An isoleucine in a loop of the glycerol operon regulatory protein from Mycobacteriaceae offers a branched, nonpolar side chain for a binder to settle against. A 65-residue minibinder is modelled against this residue and the loops around it.

Target sequence: MLNTIDRTGRVLNLFTAEAPEWGVTAVAAALGLPKSTTFDILTSLAEIGLLQQTSGDRYRLGWRLLAISRRLMSSSCFNAHTHHTVTGLAKHLSATVTIGAWDGQGVVCIASGSASRTPPVLTEGTHLSGHASALGKLLMAQLSWAKVQERIDRYGLPALTANTVGDADGFRTQLSNVHQRGFAIEHGEAVIGHSCIAVGLYECERRMIAALSICTPSTTMRARQDEYVRIAQRTARTLLQHDASPKRQPPYCAT

Starting binder: MDGLSDDQLQFLAIEQHAKKQRKITRAKKNGDPESVARAQRLAKEAEKAYDEGRFREALRILEQI

Co-folded model of the target and the binder:
Amino acid sequence: MLNTIDRTGRVLNLFTAEAPEWGVTAVAAALGLPKSTTFDILTSLAEIGLLQQTSGDRYRLGWRLLAISRRLMSSSCFNAHTHHTVTGLAKHLSATVTIGAWDGQGVVCIASGSASRTPPVLTEGTHLSGHASALGKLLMAQLSWAKVQERIDRYGLPALTANTVGDADGFRTQLSNVHQRGFAIEHGEAVIGHSCIAVGLYECERRMIAALSICTPSTTMRARQDEYVRIAQRTARTLLQHDASPKRQPPYCAT
Amino acid sequence: MDGLSDDQLQFLAIEQHAKKQRKITRAKKNGDPESVARAQRLAKEAEKAYDEGRFREALRILEQI
Repeated sequence: MLNTIDRTGRVLNLFTAEAPEWGVTAVAAALGLPKSTTFDILTSLAEIGLLQQTSGDRYRLGWRLLAISRRLMSSSCFNAHTHHTVTGLAKHLSATVTIGAWDGQGVVCIASGSASRTPPVLTEGTHLSGHASALGKLLMAQLSWAKVQERIDRYGLPALTANTVGDADGFRTQLSNVHQRGFAIEHGEAVIGHSCIAVGLYECERRMIAALSICTPSTTMRARQDEYVRIAQRTARTLLQHDASPKRQPPYCAT
Repeated sequence: MDGLSDDQLQFLAIEQHAKKQRKITRAKKNGDPESVARAQRLAKEAEKAYDEGRFREALRILEQI
């Protein structure tokens, strides 16, 4: 990892809905960097449009991120059919259905639909807990333990509920089980009273590019878990096959 | 305030529980250990009340955090 690239990622991660604007001194303090280094990073990011300078020495996320995001989605397998499938399934099951992908450090929502306000509907680009969500457990089960341990060292395993996994050995066991059975399940680890299952979305047999989850109240999940896993697996098998886009040849797997 | 439906109370309990849990997590880094332990016990009590369908009680417990 290049130091400048790592610092850039840390800078960009400071900007949230709760703290959308930062000055040079505050960024330097938050990241433990010299002010001169921080100034150079912030001004460079503003020059290329990943930040925008708002006034004096203050910055916000820049508009180029929107253009990059749109190019990401338009070149992906995820399209209007994806969103229609997700919202239709959510309505049919009276559940929350979410597609999430691993962004290198966490889970980002690609699409979500719900027939209910509980749990809340997620919007595109929202982050979910890596260790507490079924999506995160499934996606991290694809990583080496060394990469997972590095994430635990950096971000911890903060409790979201009394049921959230709180130790590395316990989490390792969860990921091993997920890898073995081919789907993830969590009960009340992310949101109280709710359970989720997750299955992989594959471009080819060997490349999981995202995951699909079904979330319901825990009482409903206890009654219908096997049914939901089967539905999710069927949906996942056909979701990416609908891509008849002439834009790019479908990804292929070496057989 | 007191005219909320069970569905509205359920939604508020989930929302407030998440808010209070984030507060506890932040406090674990630099807060008083006894205050953190008390808040953790209250959050667990609120989860129990929620699981039993007592959403108004869960909210009252969460207000103490």

The isoleucine is the target's I192. From binder helix 1, I14 rests on target T118, H17 on T161 and I192, and Q21 on L160. From helix 2, E47 meets target T161, A162 and I192, while Y50 covers I192 and G193.

Every structure here, and every gain, loss or tie, is computed rather than measured. Each design is compared with the parent, the best sequence up to that point.

## Design 1: K44E

What does reversing a charge on binder helix 2 do?

Result: K44E is predicted to bind worse. The lysine only grazes target A162, and the variant cannot be placed reliably, so the contacts leave the loss unexplained.

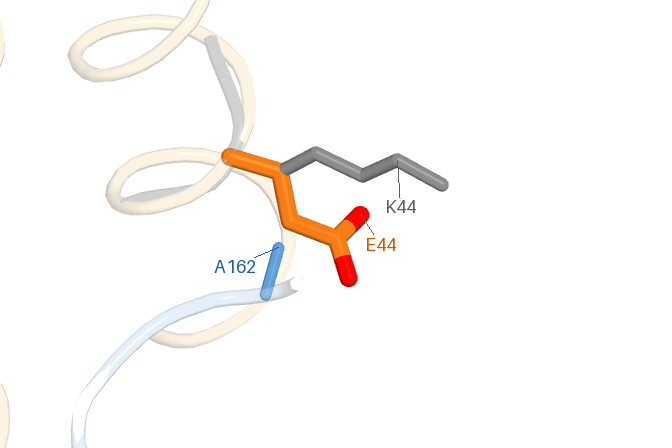
K44E overlaid on the parent's pose near target A162, with the old side chain gray, the new one orange and the target blue. These views use one predicted model apiece and draw its polar contacts as dashes; some don't hold up in repeat predictions, and the text doesn't count them.

## Design 2: E47L

Can leucine stand in for the binder's E47?

Result: The modelled interface deteriorates with E47L. Glutamate lies against target T161, A162 and I192 and hydrogen-bonds to the A162 backbone. Leucine's side chain cannot make that bond, a plausible cause, though its own position is uncertain.

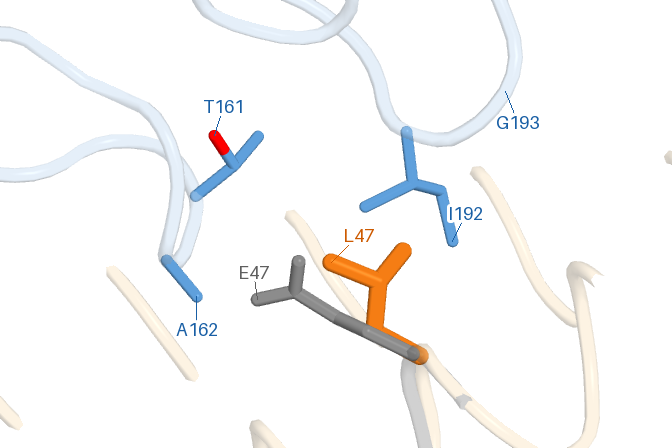
E47L overlaid on the parent's pose, with target T161, A162 and I192.

## Design 3: I14F and Y50Q

What if the binder gains a ring on one helix and loses one on the other?

Result: I14F with Y50Q is less likely to bind, by the model. The edits replace side chains that cover target T118, I192 and G193. No dependable pose emerges, and neither edit can be singled out.

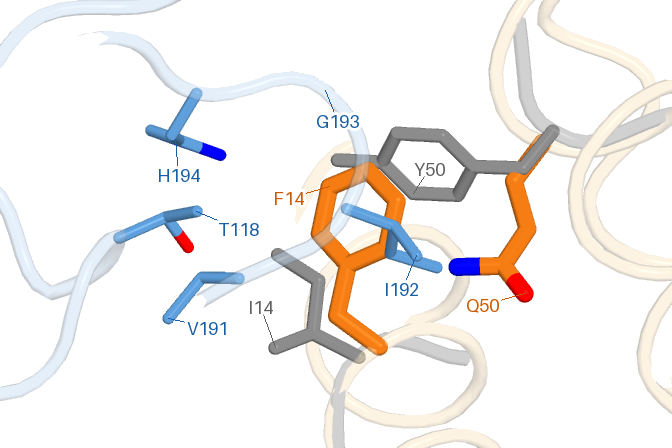
I14F and Y50Q on the parent's pose, near target T118, I192 and G193.

## Design 4: I14T

Does a smaller, polar side chain suit binder position 14?

Result: I14T is predicted to destabilize the complex. Threonine keeps isoleucine's branching but probably offers too little nonpolar surface to target T118. Its contacts are unresolved.

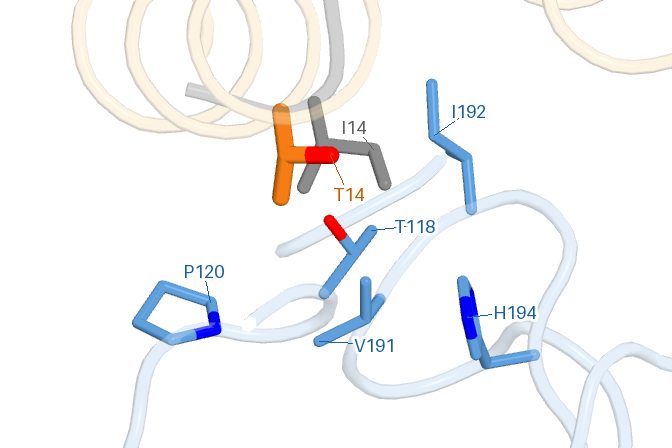
I14T among target T118, P120, V191, I192 and H194.

## Design 5: V36I and Y50F

How do two conservative edits on binder helix 2 fare?

Result: Together, V36I and Y50F are predicted to bind worse. V36 has no consistent contact with the target, whereas Y50 lies on I192 and G193. That makes Y50F the likelier cause, but a paired change with an uncertain pose cannot settle it.

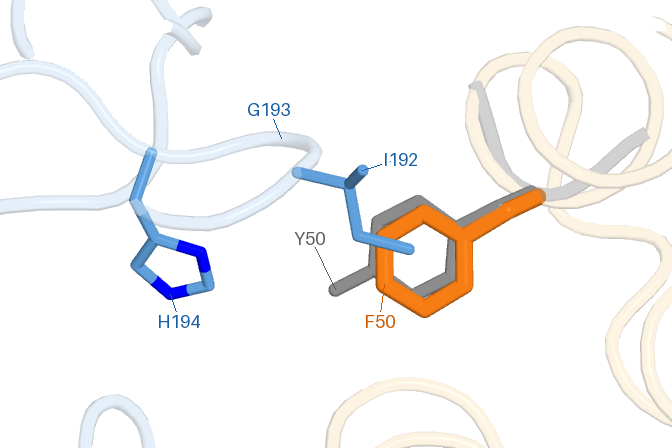
Y50F on the parent's pose, beside target I192, G193 and H194.

## Design 6: K44V and E47T

Can short, branched residues replace two charged ones on the binder?

Result: K44V with E47T makes binding less likely, by the model. Both original residues face target A162, and threonine may be too short to reach its backbone as E47 does. The new contacts are unclear, as is each edit's share.

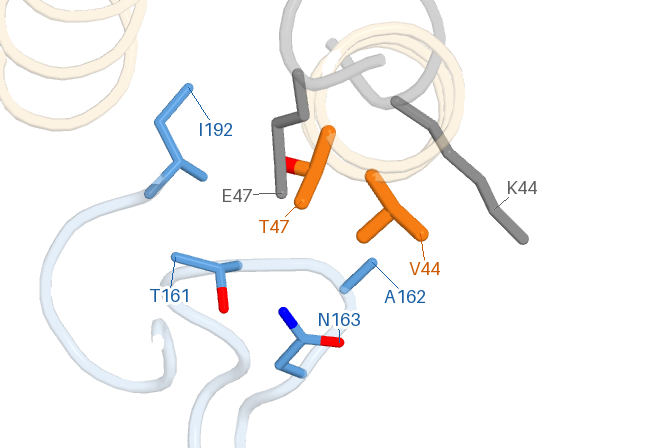
K44V and E47T with target T161, A162, N163 and I192.

## Design 7: E47F

Would an aromatic ring suit binder position 47?

Result: E47F is predicted to destabilize the complex. A ring could in principle lie on target I192, but the model finds no convincing arrangement. Like leucine, phenylalanine gives up the hydrogen bond to A162.

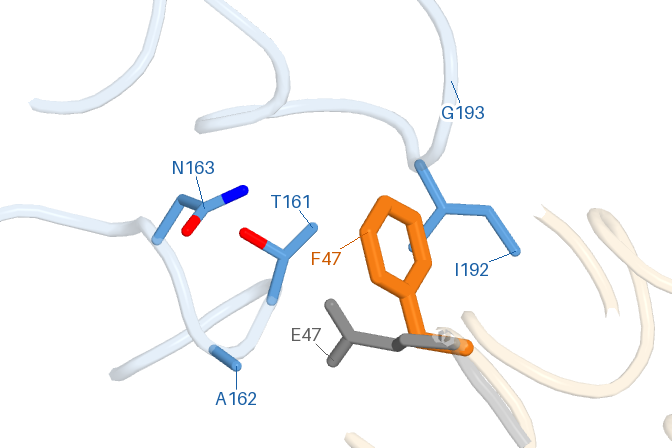
E47F on the parent's pose, near target T161, A162 and I192.

## Design 8: Y50F

What happens when the binder's Y50 loses only its hydroxyl?

Result: With Y50F alone, the modelled interface deteriorates, so V36I is not needed to explain design 5. The hydroxyl appears to matter, but the contacts do not say why: tyrosine shows only packing against target I192 and G193, and phenylalanine's placement is uncertain.

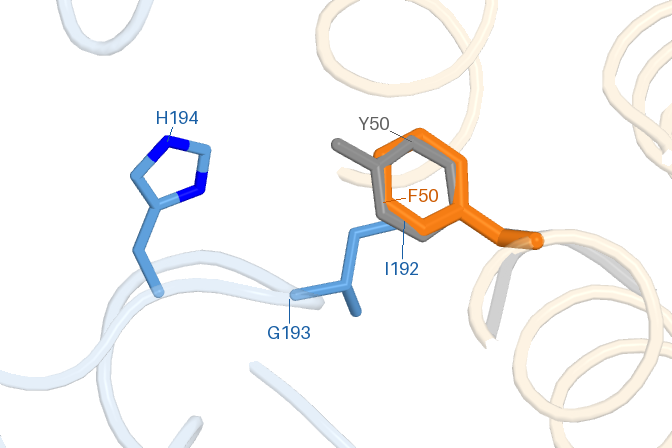
Y50F beside target I192, G193 and H194.

## Design 9: F11E

How does an acid fare in place of a ring on binder helix 1?

Result: F11E is predicted to bind far better. Phenylalanine only brushes target R117 and T118, while glutamate lies against both and forms a salt bridge with R117. A flexible, negative side chain seems a natural partner for this positive loop residue. This design becomes the parent.

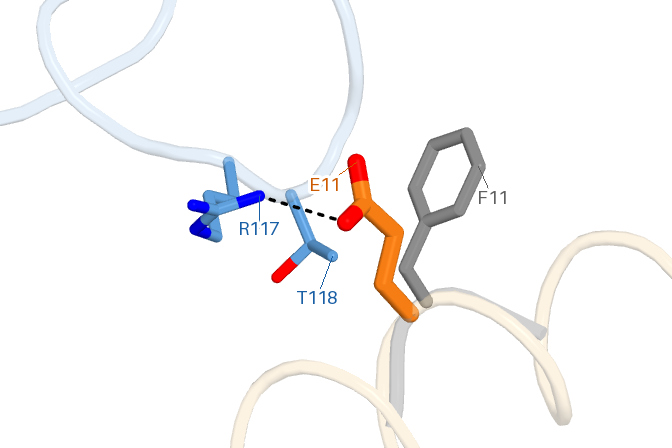
F11E with target R117 and T118.

## Design 10: E47G

Can binder position 47 do without a side chain?

Result: E47G is far less likely to bind, by the model, and has no settled pose. Glycine removes the side chain that meets target T161, A162 and I192, and its flexibility may also loosen the helix.

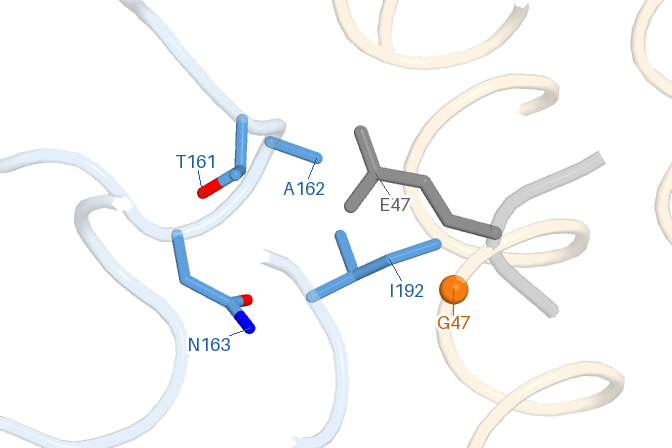
E47G with target T161, A162, N163 and I192.

## Design 11: H17Y and Y50M

What comes of reshaping the binder around target I192?

Result: The modelled interface deteriorates sharply with H17Y and Y50M. In the parent, H17 touches target T161 and I192, and Y50 touches I192 and G193. A larger ring might crowd the loop, or methionine might cover it poorly, but no trustworthy structure distinguishes these possibilities.

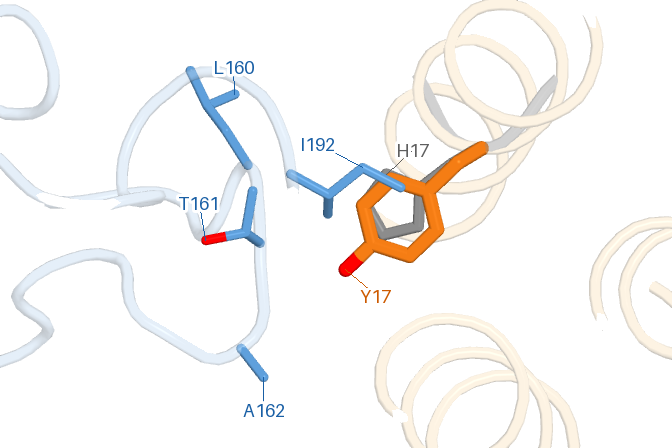
H17Y on the parent's pose, near target L160, T161, A162 and I192.

## Design 12: E11W and Y50Q

How does the binder respond to tryptophan at 11 and glutamine at 50?

Result: E11W with Y50Q is predicted to bind far worse. The pair removes both the salt bridge to target R117 and the ring on I192 and G193. Either loss could contribute, and the replacements cannot be positioned with confidence.

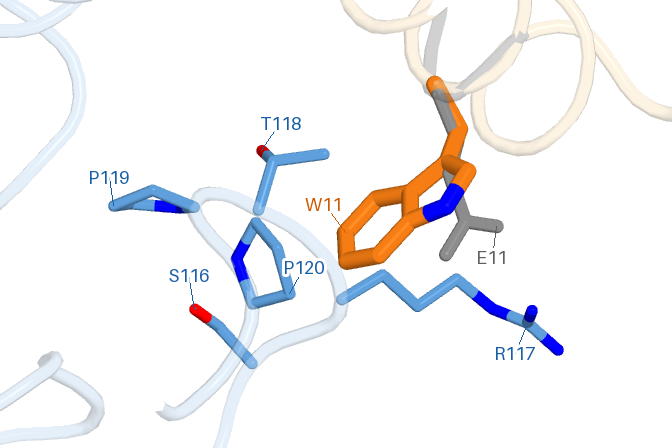
E11W on the parent's pose, beside target S116 through P120.

## Design 13: A13H and E47W

What does extra bulk on both binder helices do?

Result: A13H with E47W is predicted to destabilize the complex greatly. A13 just skims target I192, and E47 bonds to the A162 backbone. Crowding and the lost bond are both possible causes, with no reliable pose to check them against.

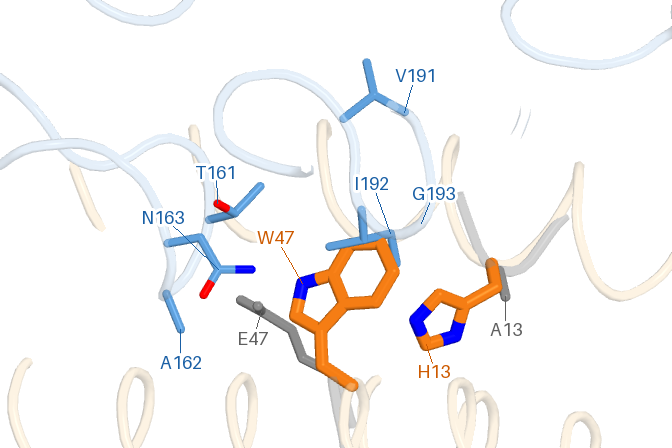
A13H and E47W on the parent's pose, near target T161, A162 and I192.

## Design 14: T25E

Does a longer, acidic side chain suit binder position 25?

Result: The modelled interface improves with T25E. Threonine hardly reaches target P158 and A159, whereas glutamate rests on both and hydrogen-bonds to the A159 backbone, probably thanks to its length. Binder K44 also settles against target A162. The new parent carries F11E and T25E.

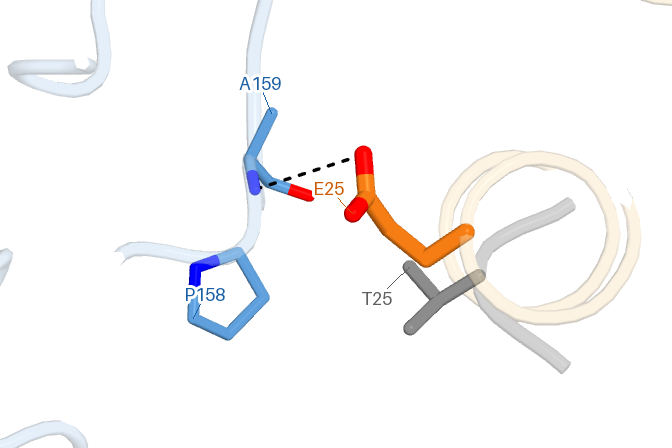
T25E with target P158 and A159.

## Design 15: D7E

Does the length of the acid at binder position 7 matter?

Result: D7E leaves predicted binding about the same. Both acids lie against target R117 and carry the same charge, so the extra carbon seems to add little. The parent keeps D7.

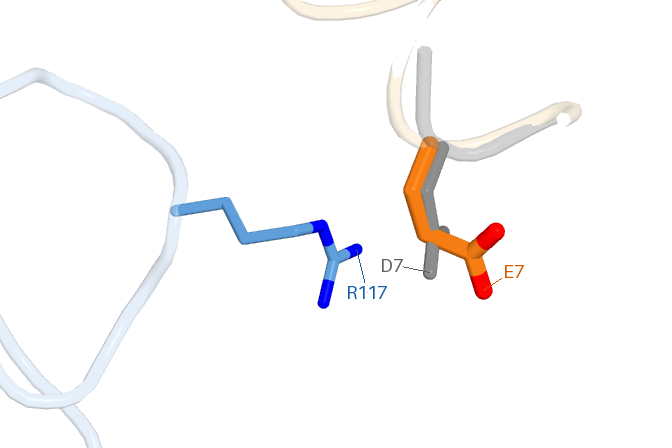
D7E beside target R117.

## Design 16: Q8R and Q21M

What follows from replacing two glutamines on binder helix 1?

Result: Q8R with Q21M is more likely to bind, by the model. M21 gives up glutamine's hydrogen bond to the target's A159 backbone, keeps contact with A159 and L160, and adds T161. Q8 grazes target R117, while R8 has no lasting target contact. Nearby, binder D7 gains a salt bridge to R117 as E11 loses its packing there.

Broader nonpolar contact or the rearranged charges could explain the gain, so neither edit gets sole credit. Both pass into the parent.

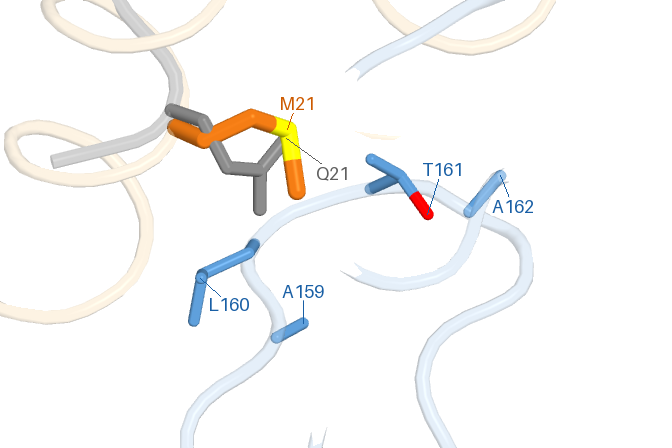
Q21M with target A159, L160, T161 and A162.

## Design 17: D7F

Can a ring at binder position 7 partner the target's arginine?

Result: D7F is predicted to bind worse. Phenylalanine still lies against target R117 but cannot form aspartate's salt bridge, which suggests that charge matters here beyond contact alone. D7 stays.

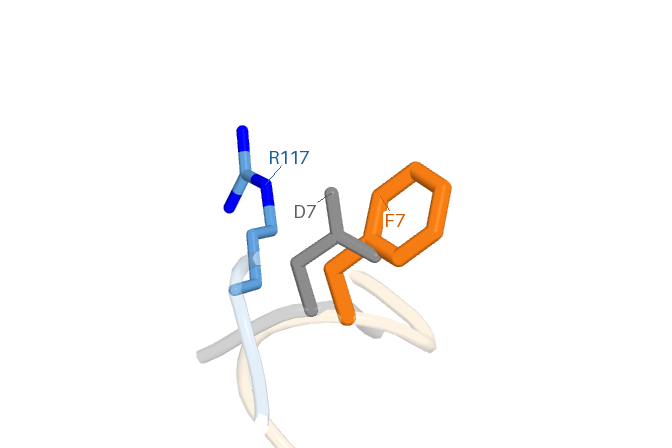
D7F beside target R117.

## What this target wants

The best of the series is design 16, which carries Q8R, F11E, Q21M and T25E and is predicted to bind far better than the start.

Its sequence: MDGLSDDRLQELAIEQHAKKMRKIERAKKNGDPESVARAQRLAKEAEKAYDEGRFREALRILEQI

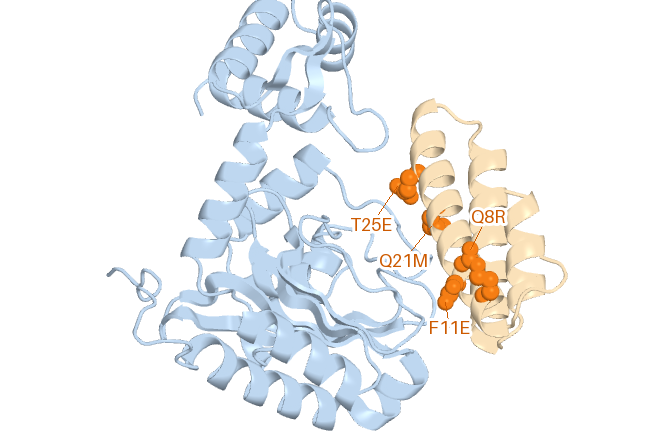
The whole final complex, with the target pale blue, the binder pale orange and side chains that differ from the start as orange spheres.

The predictions favor acidic binder residues near target R117. Glutamate at 11 gives the largest predicted gain, although in the final complex D7 holds the salt bridge and E11 is no longer a main contact. Next to them, binder Q10 and I14 rest on target T118, with isoleucine preferred over threonine at 14.

Along the target loop from P158 to A162, the model favors glutamates that reach the backbone: binder E25 bonds to A159, and E47 to A162. Binder H17, M21 and K44 supply the surrounding packing, though methionine is tested only alongside Q8R. Target I192 is held by binder H17, E47 and Y50, with tyrosine preferred even over phenylalanine at 50.

The predictions argue against trading the acids near R117 for aromatic rings, reversing the binder's charge at 44, or replacing its E47 or Y50. Every design that alters either of those last two, alone or with another edit, is predicted to bind worse.